Substitutions in a nanobody modelled against a PepSY domain-containing protein

The target was a PepSY domain-containing protein, possibly a single domain of it, with the sequence: MSAPDLTPDARRPTKPNTPPSTPAEDLGTVTQGRLQDLIRKQVVRSLGSPADLLAIHVRPLWDDRYRVNVVVGKEYTSSKIIQSYFLAADSDGNIIRSSPEVTRLY

The starting binder was a nanobody (VHH) with the sequence: QVQLVESGGGPVEAGGSLRLSCAASGRTFSISATAWFRQAPGKEREFLSVLLRSGFELSIADSVKGRFTMSRDPAKITVYLQMNGLKPEDTAVYYCAATSNSESLYFRLPGGYADWGQGTQVTVSS

Predicted complex (target, then binder):
Amino acid sequence: MSAPDLTPDARRPTKPNTPPSTPAEDLGTVTQGRLQDLIRKQVVRSLGSPADLLAIHVRPLWDDRYRVNVVVGKEYTSSKIIQSYFLAADSDGNIIRSSPEVTRLY
Amino acid sequence: QVQLVESGGGPVEAGGSLRLSCAASGRTFSISATAWFRQAPGKEREFLSVLLRSGFELSIADSVKGRFTMSRDPAKITVYLQMNGLKPEDTAVYYCAATSNSESLYFRLPGGYADWGQGTQVTVSS
């Protein structure tokens, strides 16, 4: 005779520990930053550099997909996004696909 | 976390050239971009140029385009600013700055950089 039992102490073996960073995780962060810089470089090479270029934000989304915003302006409060891309890039930062297409405008 | 030291400033005649150096130490592998700014007396700090870790010059200010060039010596972890055709209006304190922020870099704004050098004076006489 066995009774189903939800153990009151749900031995949640899972205490969600965030272990300290490891060298591999630190290297992963540096590697991702390098890839974002390579993507910035390729976007500028393809688009050109507007005179008041303020920033090129590269936000990783998933896998090899990125959101890239080209920001212009003299100051943060007067800045605007003049181009926004959803793009795929390889590990060398080469743009495989983009929407919209990155074309030279500057 | 990163220490920056500028050098190579000094007096120079109009039309002359100078090469500024920015030596980095500390956690230099975390640097994603290095930039030069300058500040003349009574003026705001002005963006000049920014170099990505890869050695790519991402942007240069129109006021110095064609006259100033950034470069890097990978062997010494040193970033340079070559300044040619100097004018009296180039007189300023020149600063190098570095950031480890690779996602939201506002490279033309001083607030985008966490680490700064002490500056080197450039004085261009007419």
């Amino acid at each position: 005779m066995s009774a189903p039992d939800l153990t009151p102490d749900a031995r949640r073996p899972t205490k969600p520990n965030t272990p300290p960073s490891t060298p591999a995780e630190d290297l992963g962060t540096v590697t991702q930053g390098r890839l974002q810089d390579l993507i910035r470089k390729q976007v500028v090479r393809s688009l050109g550099s507007p005179a008041d270029l303020l920033a090129i934000h590269v936000r990783p989304l998933w896998d090899d997909r990125y959101r890239v915003n080209v920001v212009v302006g003299k100051e943060y409060t007067s800045s605007k996004i003049i181009q926004s891309y959803f793009l795929a890039a390889d590990s060398d930062g080469n743009i495989i696909r983009s929407s919209p297409e990155v074309t030279r405008l500057y | 976390q990163v220490q920056l030291v500028e050098s190579g400033g000094g007096p120079v005649e109009a039309g002359g050239s100078l090469r500024l150096s920015c030596a980095a130490s500390g956690r230099t592998f975390s640097i994603s971009a290095t930039a030069w700014f300058r500040q003349a007396p009574g003026k705001e700090r002005e963006f000049l140029s920014v170099l990505l870790r890869s050695g790519f010059e991402l942007s240069i200010a129109d006021s110095v385009k064609g006259r100033f060039t950034m470069s890097r010596d990978p062997a010494k972890i040193t970033v340079y600013l070559q300044m040619n055709g100097l004018k009296p209006e180039d007189t300023a304190v020149y600063y190098c700055a570095a950031t480890s922020n690779s996602e939201s870099l506002y490279f033309r704004l001083p607030g985008g950089y966490a680490d700064w050098g002490q500056g080197t004076q450039v004085t261009v006489s007419s």

The site comprised a helical surface of the target (including Arg34, Asp37, Arg40, Lys41, Val44 and Arg45), a loop (Ser49 to Leu53), the strand that follows (Leu54 to His57) and a loop bearing Tyr76. Numbering is sequential along each chain rather than by an antibody scheme. All structures and binding effects described here were computed, and none was measured. Each candidate was made from, and compared with, the best design up to that point, termed the reference. The first reference was the starting nanobody, which could not be placed reliably on the target.

Following S54A in CDR2, predicted binding to the target was greatly enhanced. The nanobody now took up a defined position, with its Ala54 resting against target Asp37 and hydrogen bonding to it through the backbone. Serine has the same backbone, so this bond did not fully explain the gain. The candidate became the reference.

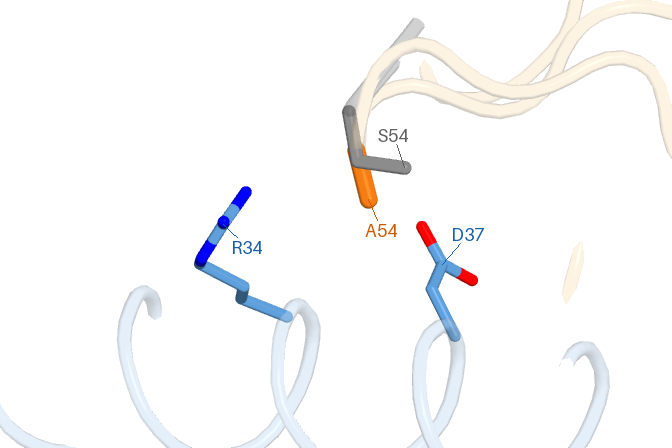
S54A near target Arg34 and Asp37, with the old binder laid onto the new pose; old side chains are gray, new ones orange and target residues blue. Only one of the repeated predictions is pictured each time, with dashes for its possible hydrogen bonds; the text follows the consensus of the predictions, so the two can differ.

For S104G+F107L+L109V in CDR3, predicted affinity fell far below that of the reference, and no reliable complex emerged. Binder Ser104 had only grazed target His57, but Phe107 had lain against target Leu53, Leu54 and Ala55, and Leu109 against Leu54, Glu75 and Tyr76. Smaller side chains may have covered this largely nonpolar patch less well.

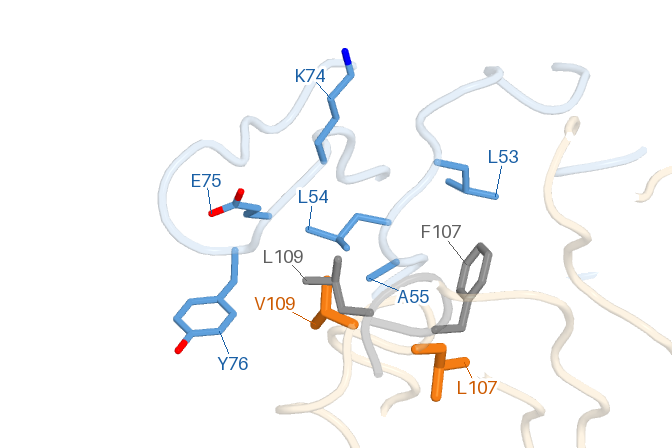
L109V and F107L beside target Leu53, Leu54, Ala55 and Tyr76.

Model output for L105S+F107L+R108K indicated severely impaired binding, with no settled placement. Binder Leu105 had touched the target strand only lightly, whereas Arg108 had contacted target Asp52 and Leu53 and hydrogen bonded to the backbone of Ala51. Lysine keeps the charge but offers fewer hydrogen-bond donors. Its effect could not be separated from the loss of the binder's Phe107 ring or Leu105.

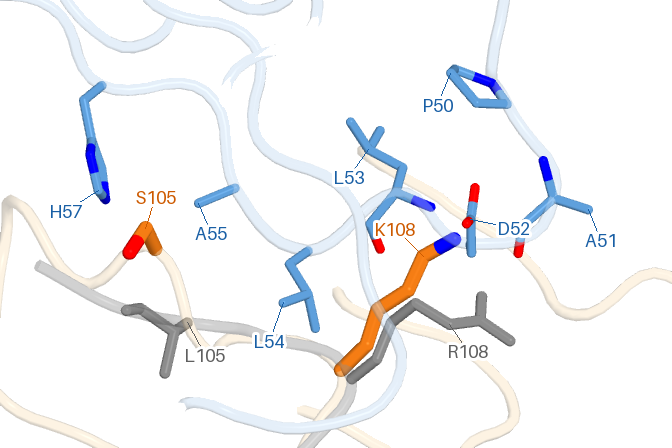
R108K and L105S laid onto the earlier design's pose, near target Ala51 to Ala55.

Following A33S+T34S+E103P, predicted binding was sharply reduced and the position of the nanobody became uncertain. Binder Ala33 and Thr34, in CDR1, had made no persistent target contact, and Glu103 had only brushed target Arg40 and His57. These contacts did not account for the loss, although proline restricts the backbone and might have distorted CDR3.

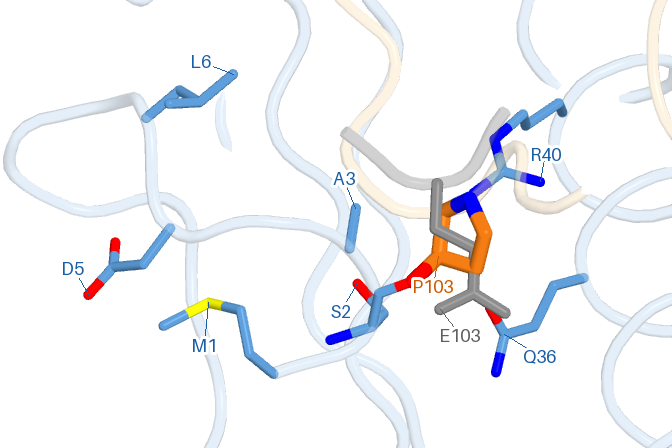
E103P near target Gln36 and Arg40.

With A54S+S102T+E103S+S104G, predicted affinity improved over the reference. Binder Ser102 had scarcely reached target Arg40, whereas Thr102 packed against Asp37 and hydrogen bonded to both residues. Threonine adds a methyl group that can help hold its hydroxyl in place, which may suit this charged part of the helix. Binder positions 103 and 104 remained peripheral, and the restored Ser54 gave up the bond to target Asp37, so alanine was not essential there. Elsewhere, binder Leu52 gained contact with target Lys41, the Phe29 backbone bonded to target Arg34, and binder Arg53 approached that same arginine despite their like charges. No substitution could be credited alone, and all four were carried into the new reference.

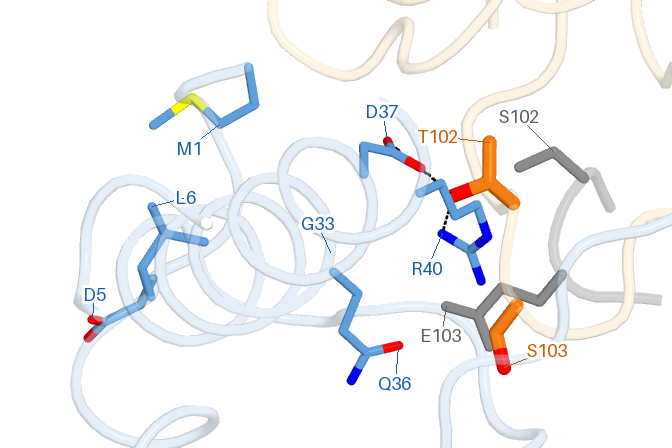
S102T and E103S beside target Gln36, Asp37 and Arg40.

Model output for L105S+Y106E+F107Y showed strongly impaired binding. Binder Tyr106 had spanned target Leu54, Ala55, His57 and Tyr76, of which glutamate retained only Tyr76, while position 105 stayed marginal. Binder Tyr107 kept the backbone pairing with target Leu54 and hydrogen bonded to Arg40, but no longer packed against Leu53 or Leu54. Binder Thr102 lost its side-chain bonds to target Asp37 and Arg40, a loss that new contacts by binder Leu58 and Arg108 apparently did not offset.

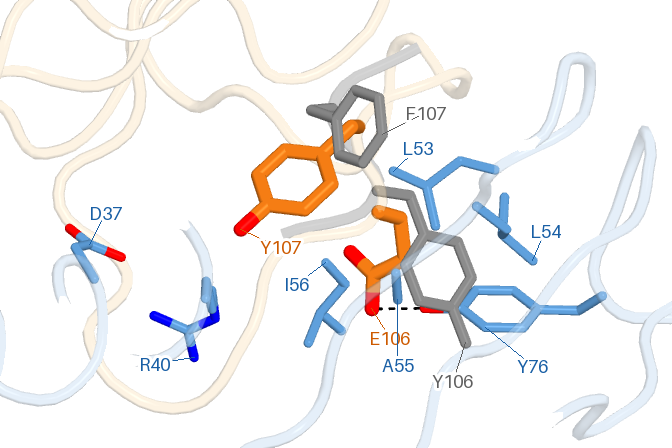
F107Y and Y106E with target Arg40, Leu53 to Ile56 and Tyr76.

Following A33S alone, predicted binding was reduced. Neither residue at this CDR1 position made lasting contact with the target, yet binder Thr102 shifted toward target Gly33 and lost its side-chain bonds to Asp37 and Arg40. The effect was presumably indirect, with the added hydroxyl disturbing the support for CDR3.

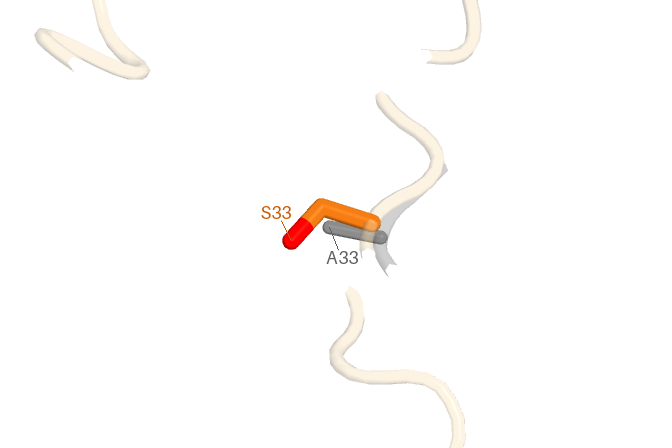
A33S, with no target residue close enough to be drawn.

For F29R+F107L+R108G+G112Q, predicted affinity was greatly diminished relative to the reference, and the nanobody shifted on the target. Binder Phe29 had packed against target Leu27 and Val30 and bonded to Arg34, whereas arginine held no stable contact, perhaps being repelled by Arg34. Binder Leu107 kept the backbone pairing but packed only against target Leu54, Gly108 gave up the packing on Leu53 and Leu54, and position 112 stayed out of contact. Binder Leu52 and Arg53 also lost their contacts with the helix.

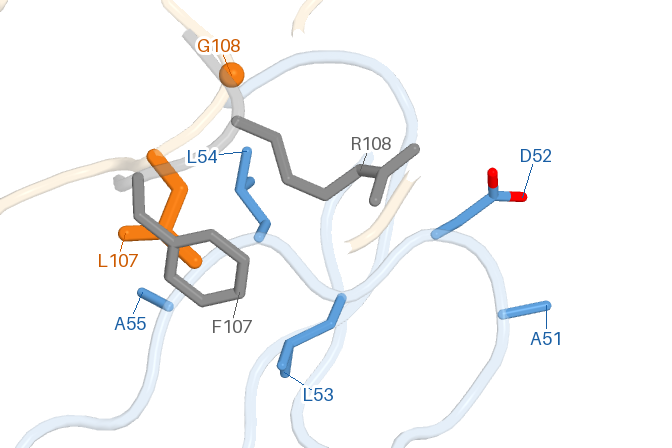
F107L and R108G beside target Ala51 to Ala55.

Modelling of S54R+F56W+S59Y+S103Y gave much weaker binding and no dependable arrangement of the two chains. Binder Phe56 had lain across target Lys41, Val44 and Arg45, where a ring can rest on the hydrocarbon portions of long basic side chains. The three binder serines had made only glancing contacts. Every replacement was larger, so crowding was plausible, and binder Arg54 would also have brought positive charge near target Lys41.

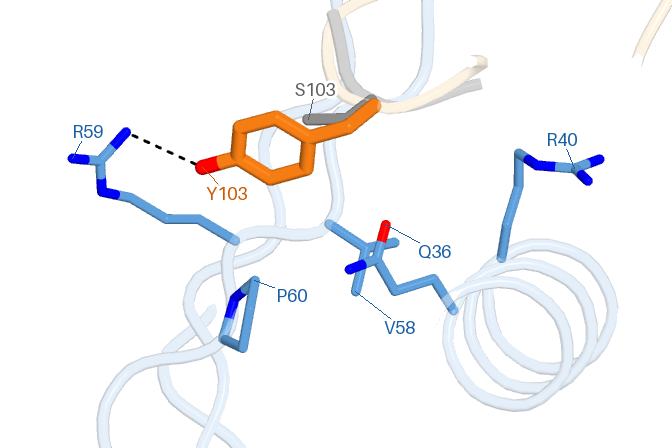
S103Y near target Arg40, Val58 and Arg59.

Following L52R+T102V+L105N+Y106M, predicted binding dropped steeply and the complex was left undefined. Binder Leu52 had packed against target Asp37 and Lys41, and arginine would have put a charge between them. Valine resembles threonine in shape but lacks the hydroxyl for bonding to target Asp37 and Arg40. The candidate also lost the binder's Tyr106 ring and lightly engaged Leu105, so the cause remained unresolved.

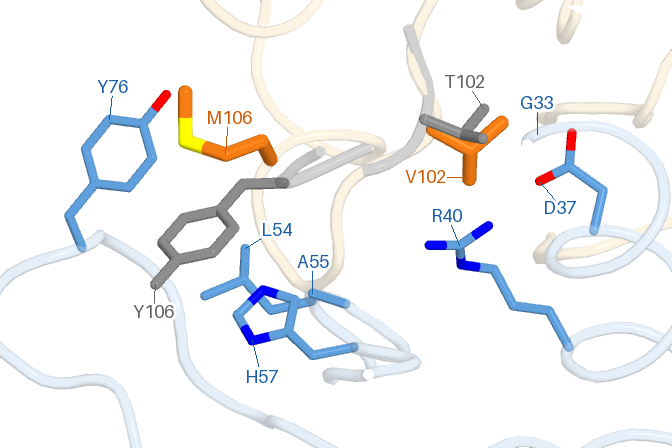
Y106M and T102V laid onto the earlier design's pose, with target Asp37, Arg40, Leu54 and Tyr76.

With F107Y alone, predicted affinity was far lower than in the reference. The new hydroxyl again bonded to target Arg40, and the ring kept its packing on Ala55 but not on Leu53 or Leu54. Binder Thr102 lost its hold on target Asp37, as did binder Leu52 on Lys41. In this background, reaching Arg40 appeared to come at the expense of more useful contacts.

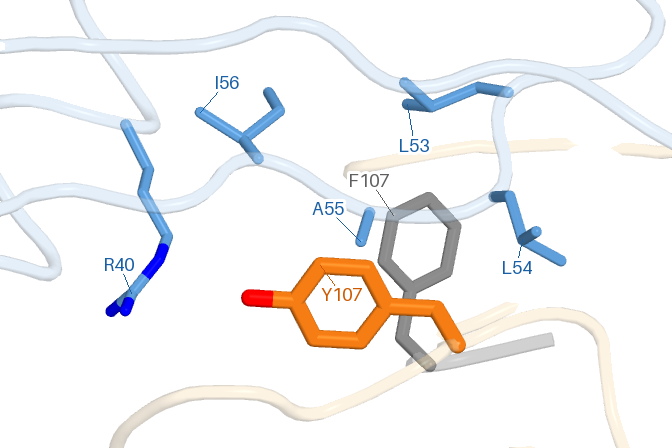
F107Y with target Arg40 and Leu53 to Ile56.

Model output for L105S+Y106E+P110G indicated greatly impaired binding, without a trustworthy binding mode. The candidate removed the broad contact of binder Tyr106 with the target strand and Tyr76, together with the slight contact of Leu105. Binder Pro110 had not engaged the target, but glycine would make the loop more flexible. Which change mattered was unclear.

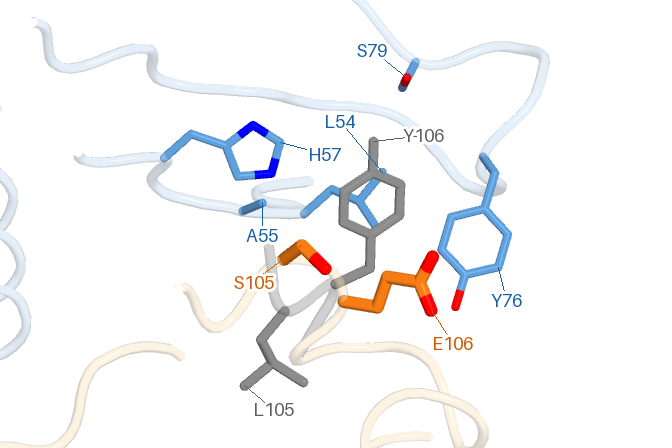
Y106E and L105S laid onto the earlier design's pose, near target Leu54, Ala55, His57 and Tyr76.

Following S30A+F56Y+S59I+Y106R, predicted binding was much reduced, and the nanobody could not be positioned with confidence. Binder Ser30 and Ser59 had only skimmed the target, at Val30 and at Ser49 and Leu53, respectively. The other substitutions altered more substantial contacts, adding a hydroxyl to the ring against target Val44 and a positive charge near Leu54 and His57. Either might have been poorly accommodated.

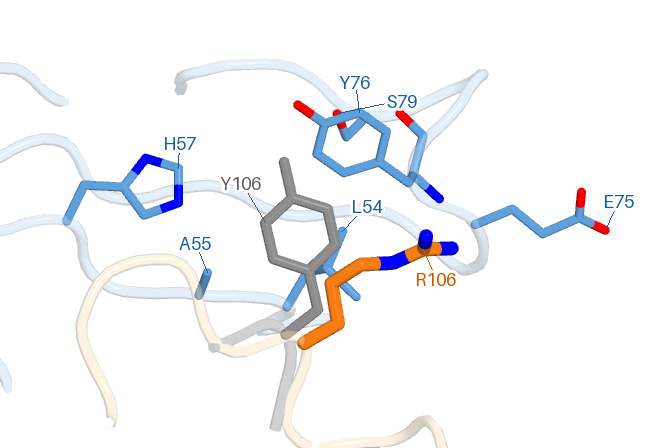
Y106R near target Leu54, His57, Glu75 and Tyr76.

For L58F+L105V+Y106F, predicted affinity was heavily diminished versus the reference. Binder Leu58 had packed against target Arg40 and Val44, whereas phenylalanine lay against Leu53, Ala55 and Ile56. Binder Phe106 kept target Leu54 and Tyr76 but lost Ala55 and His57, and Val105 made little contact. Binder Phe29, Leu52 and Phe56 also lost contacts along the helix, suggesting that even exchanges among hydrophobic residues could unseat the nanobody.

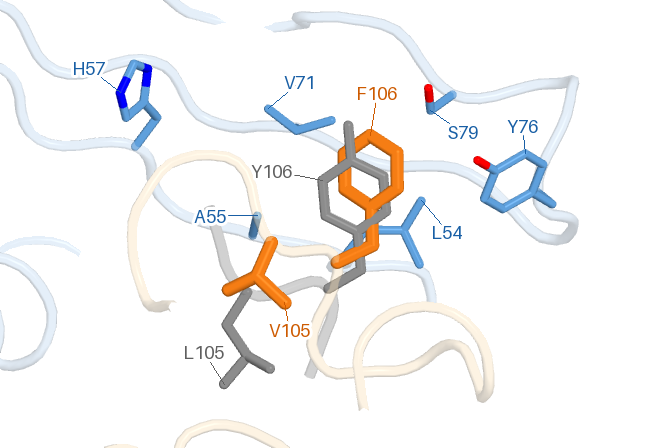
Y106F and L105V beside target Leu54, Ala55, His57 and Tyr76.

Modelling of R53E+L58W+F107L+L109R pointed to severely impaired binding and yielded no reliable complex. Glutamate at binder position 53 might have relieved the repulsion with target Arg34, but any benefit was hidden. The other substitutions put a bulky ring where leucine had met target Arg40 and Val44, removed the binder's Phe107 ring, and placed a charge where Leu109 had met target Leu54 and Tyr76.

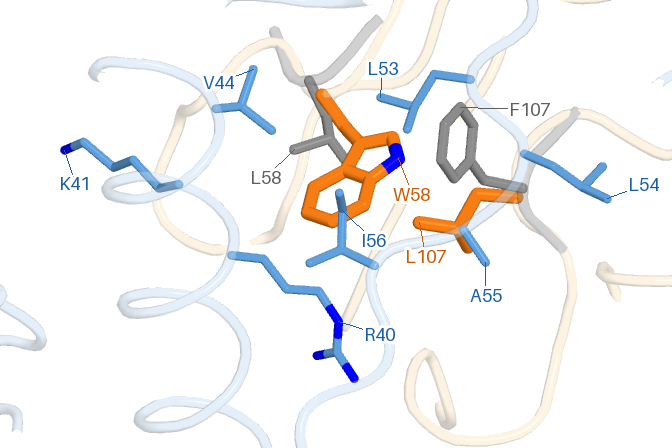
L58W and F107L laid onto the earlier design's pose, with target Arg40, Val44 and Leu53 to Ile56.

Following F29N+L58I+S103D+F107L, predicted binding was greatly reduced. Binder Ile58 preserved the packing on target Arg40 and Val44 and added a backbone bond to Ser49, while Asp103 made only faint contacts. However, binder Asn29 lost the packing on target Leu27 and Val30 and the bond to Arg34, and Leu107 kept only its backbone bond to Leu54. The two lost rings seemed the likeliest cause.

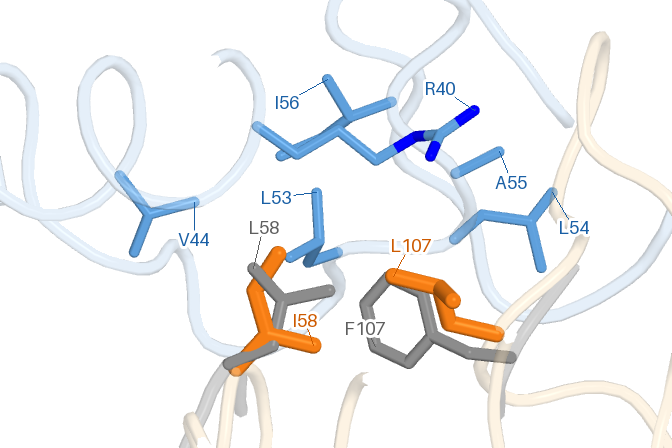
L58I and F107L with target Arg40, Val44 and Leu53 to Ile56.

With F29S+S32E+L58F+F107L, predicted affinity fell far short of the reference, and the placement was indeterminate. The same two binder rings were removed, and Leu58 was enlarged beside target Val44. Binder Ser32 had lightly touched target Asp37, so glutamate there may have added repulsion.

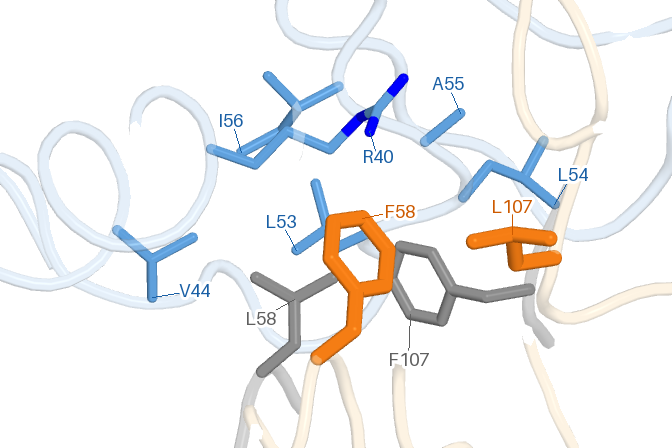
L58F and F107L with target Arg40, Val44 and Leu53 to Ile56.

Model output for S103Y alone showed strongly impaired binding. Binder Ser103 had just grazed target Arg40, whereas tyrosine packed against Val58 and Arg59 and hydrogen bonded to the latter. Binder Phe29, Leu52 and Arg53 meanwhile lost contacts with target Arg34 and Lys41. The large ring may have gained its own contacts by levering CDR1 and CDR2 away from the helix.

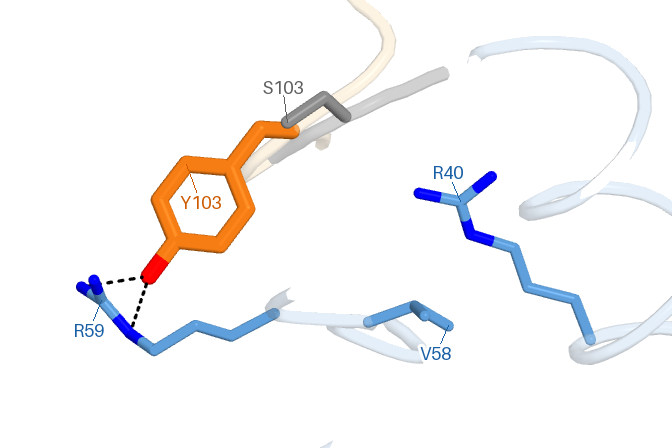
S103Y beside target Arg40, Val58 and Arg59.

Following Y106E+F107Y+P110G, predicted binding was enhanced. Binder Glu106 packed only against target Leu54, less broadly than tyrosine had. This time binder Tyr107 kept the packing on target Leu53, Leu54 and Ala55 and the backbone pairing, and it hydrogen bonded to the backbone of Ile56 rather than to Arg40. Binder Ser59 gained contact with target Leu53, and Thr102 lost its backbone bond to Arg40 but kept its side-chain bonds. Binder Gly110, like the proline before it, made no lasting contact, but may have let the loop seat the tyrosine differently. Each substitution had earlier appeared in a poorer candidate, so the gain probably depended on the combination, perhaps with Leu105 retained. All three were kept.

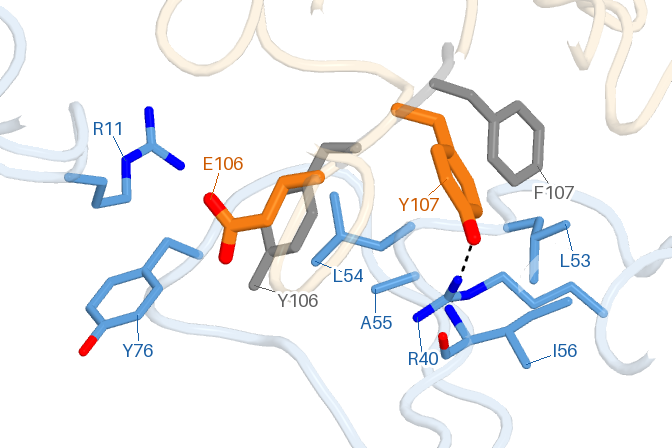
F107Y and Y106E with target Arg40, Leu53 to Ile56 and Tyr76.

This candidate was the best overall, with a confidently modelled interface and predicted binding far better than at the start. It carried S102T+E103S+S104G+Y106E+F107Y+P110G, position 54 having returned to serine, and had the sequence: QVQLVESGGGPVEAGGSLRLSCAASGRTFSISATAWFRQAPGKEREFLSVLLRSGFELSIADSVKGRFTMSRDPAKITVYLQMNGLKPEDTAVYYCAATSNTSGLEYRLGGGYADWGQGTQVTVSS

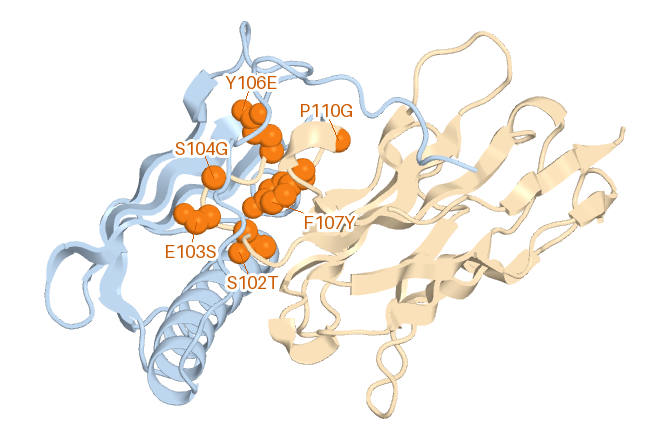
The whole final complex, with the target pale blue, the binder pale orange and the side chains that differ from the start as orange spheres.

The predictions favored a binder that held the target's helix and strand together. On the helix, they favored a small hydroxyl-bearing residue, Thr102, bonding to target Asp37 and Arg40, with hydrophobic Leu52, Phe56 and Leu58 against target Lys41, Val44 and Arg45, and the Phe29 backbone bonded to Arg34. On the strand and adjoining loop, they favored an aromatic ring at binder position 107 covering target Leu53 to Ala55 and pairing with the Leu54 backbone, supported by Leu109 against Leu54 and by Arg108, which finally formed a salt bridge with target Asp52. Tyrosine at 107 was favored only together with Glu106 and Gly110.

The clearest changes to avoid were serine at binder position 33, tyrosine at 103 and tyrosine at 107 on its own. Leucine at 107, larger rings at 58 and replacement of Phe29 or Leu105 also always accompanied weaker predicted binding, although none was tested alone. New contacts were generally not favored when they cost the binder its hold on the helix.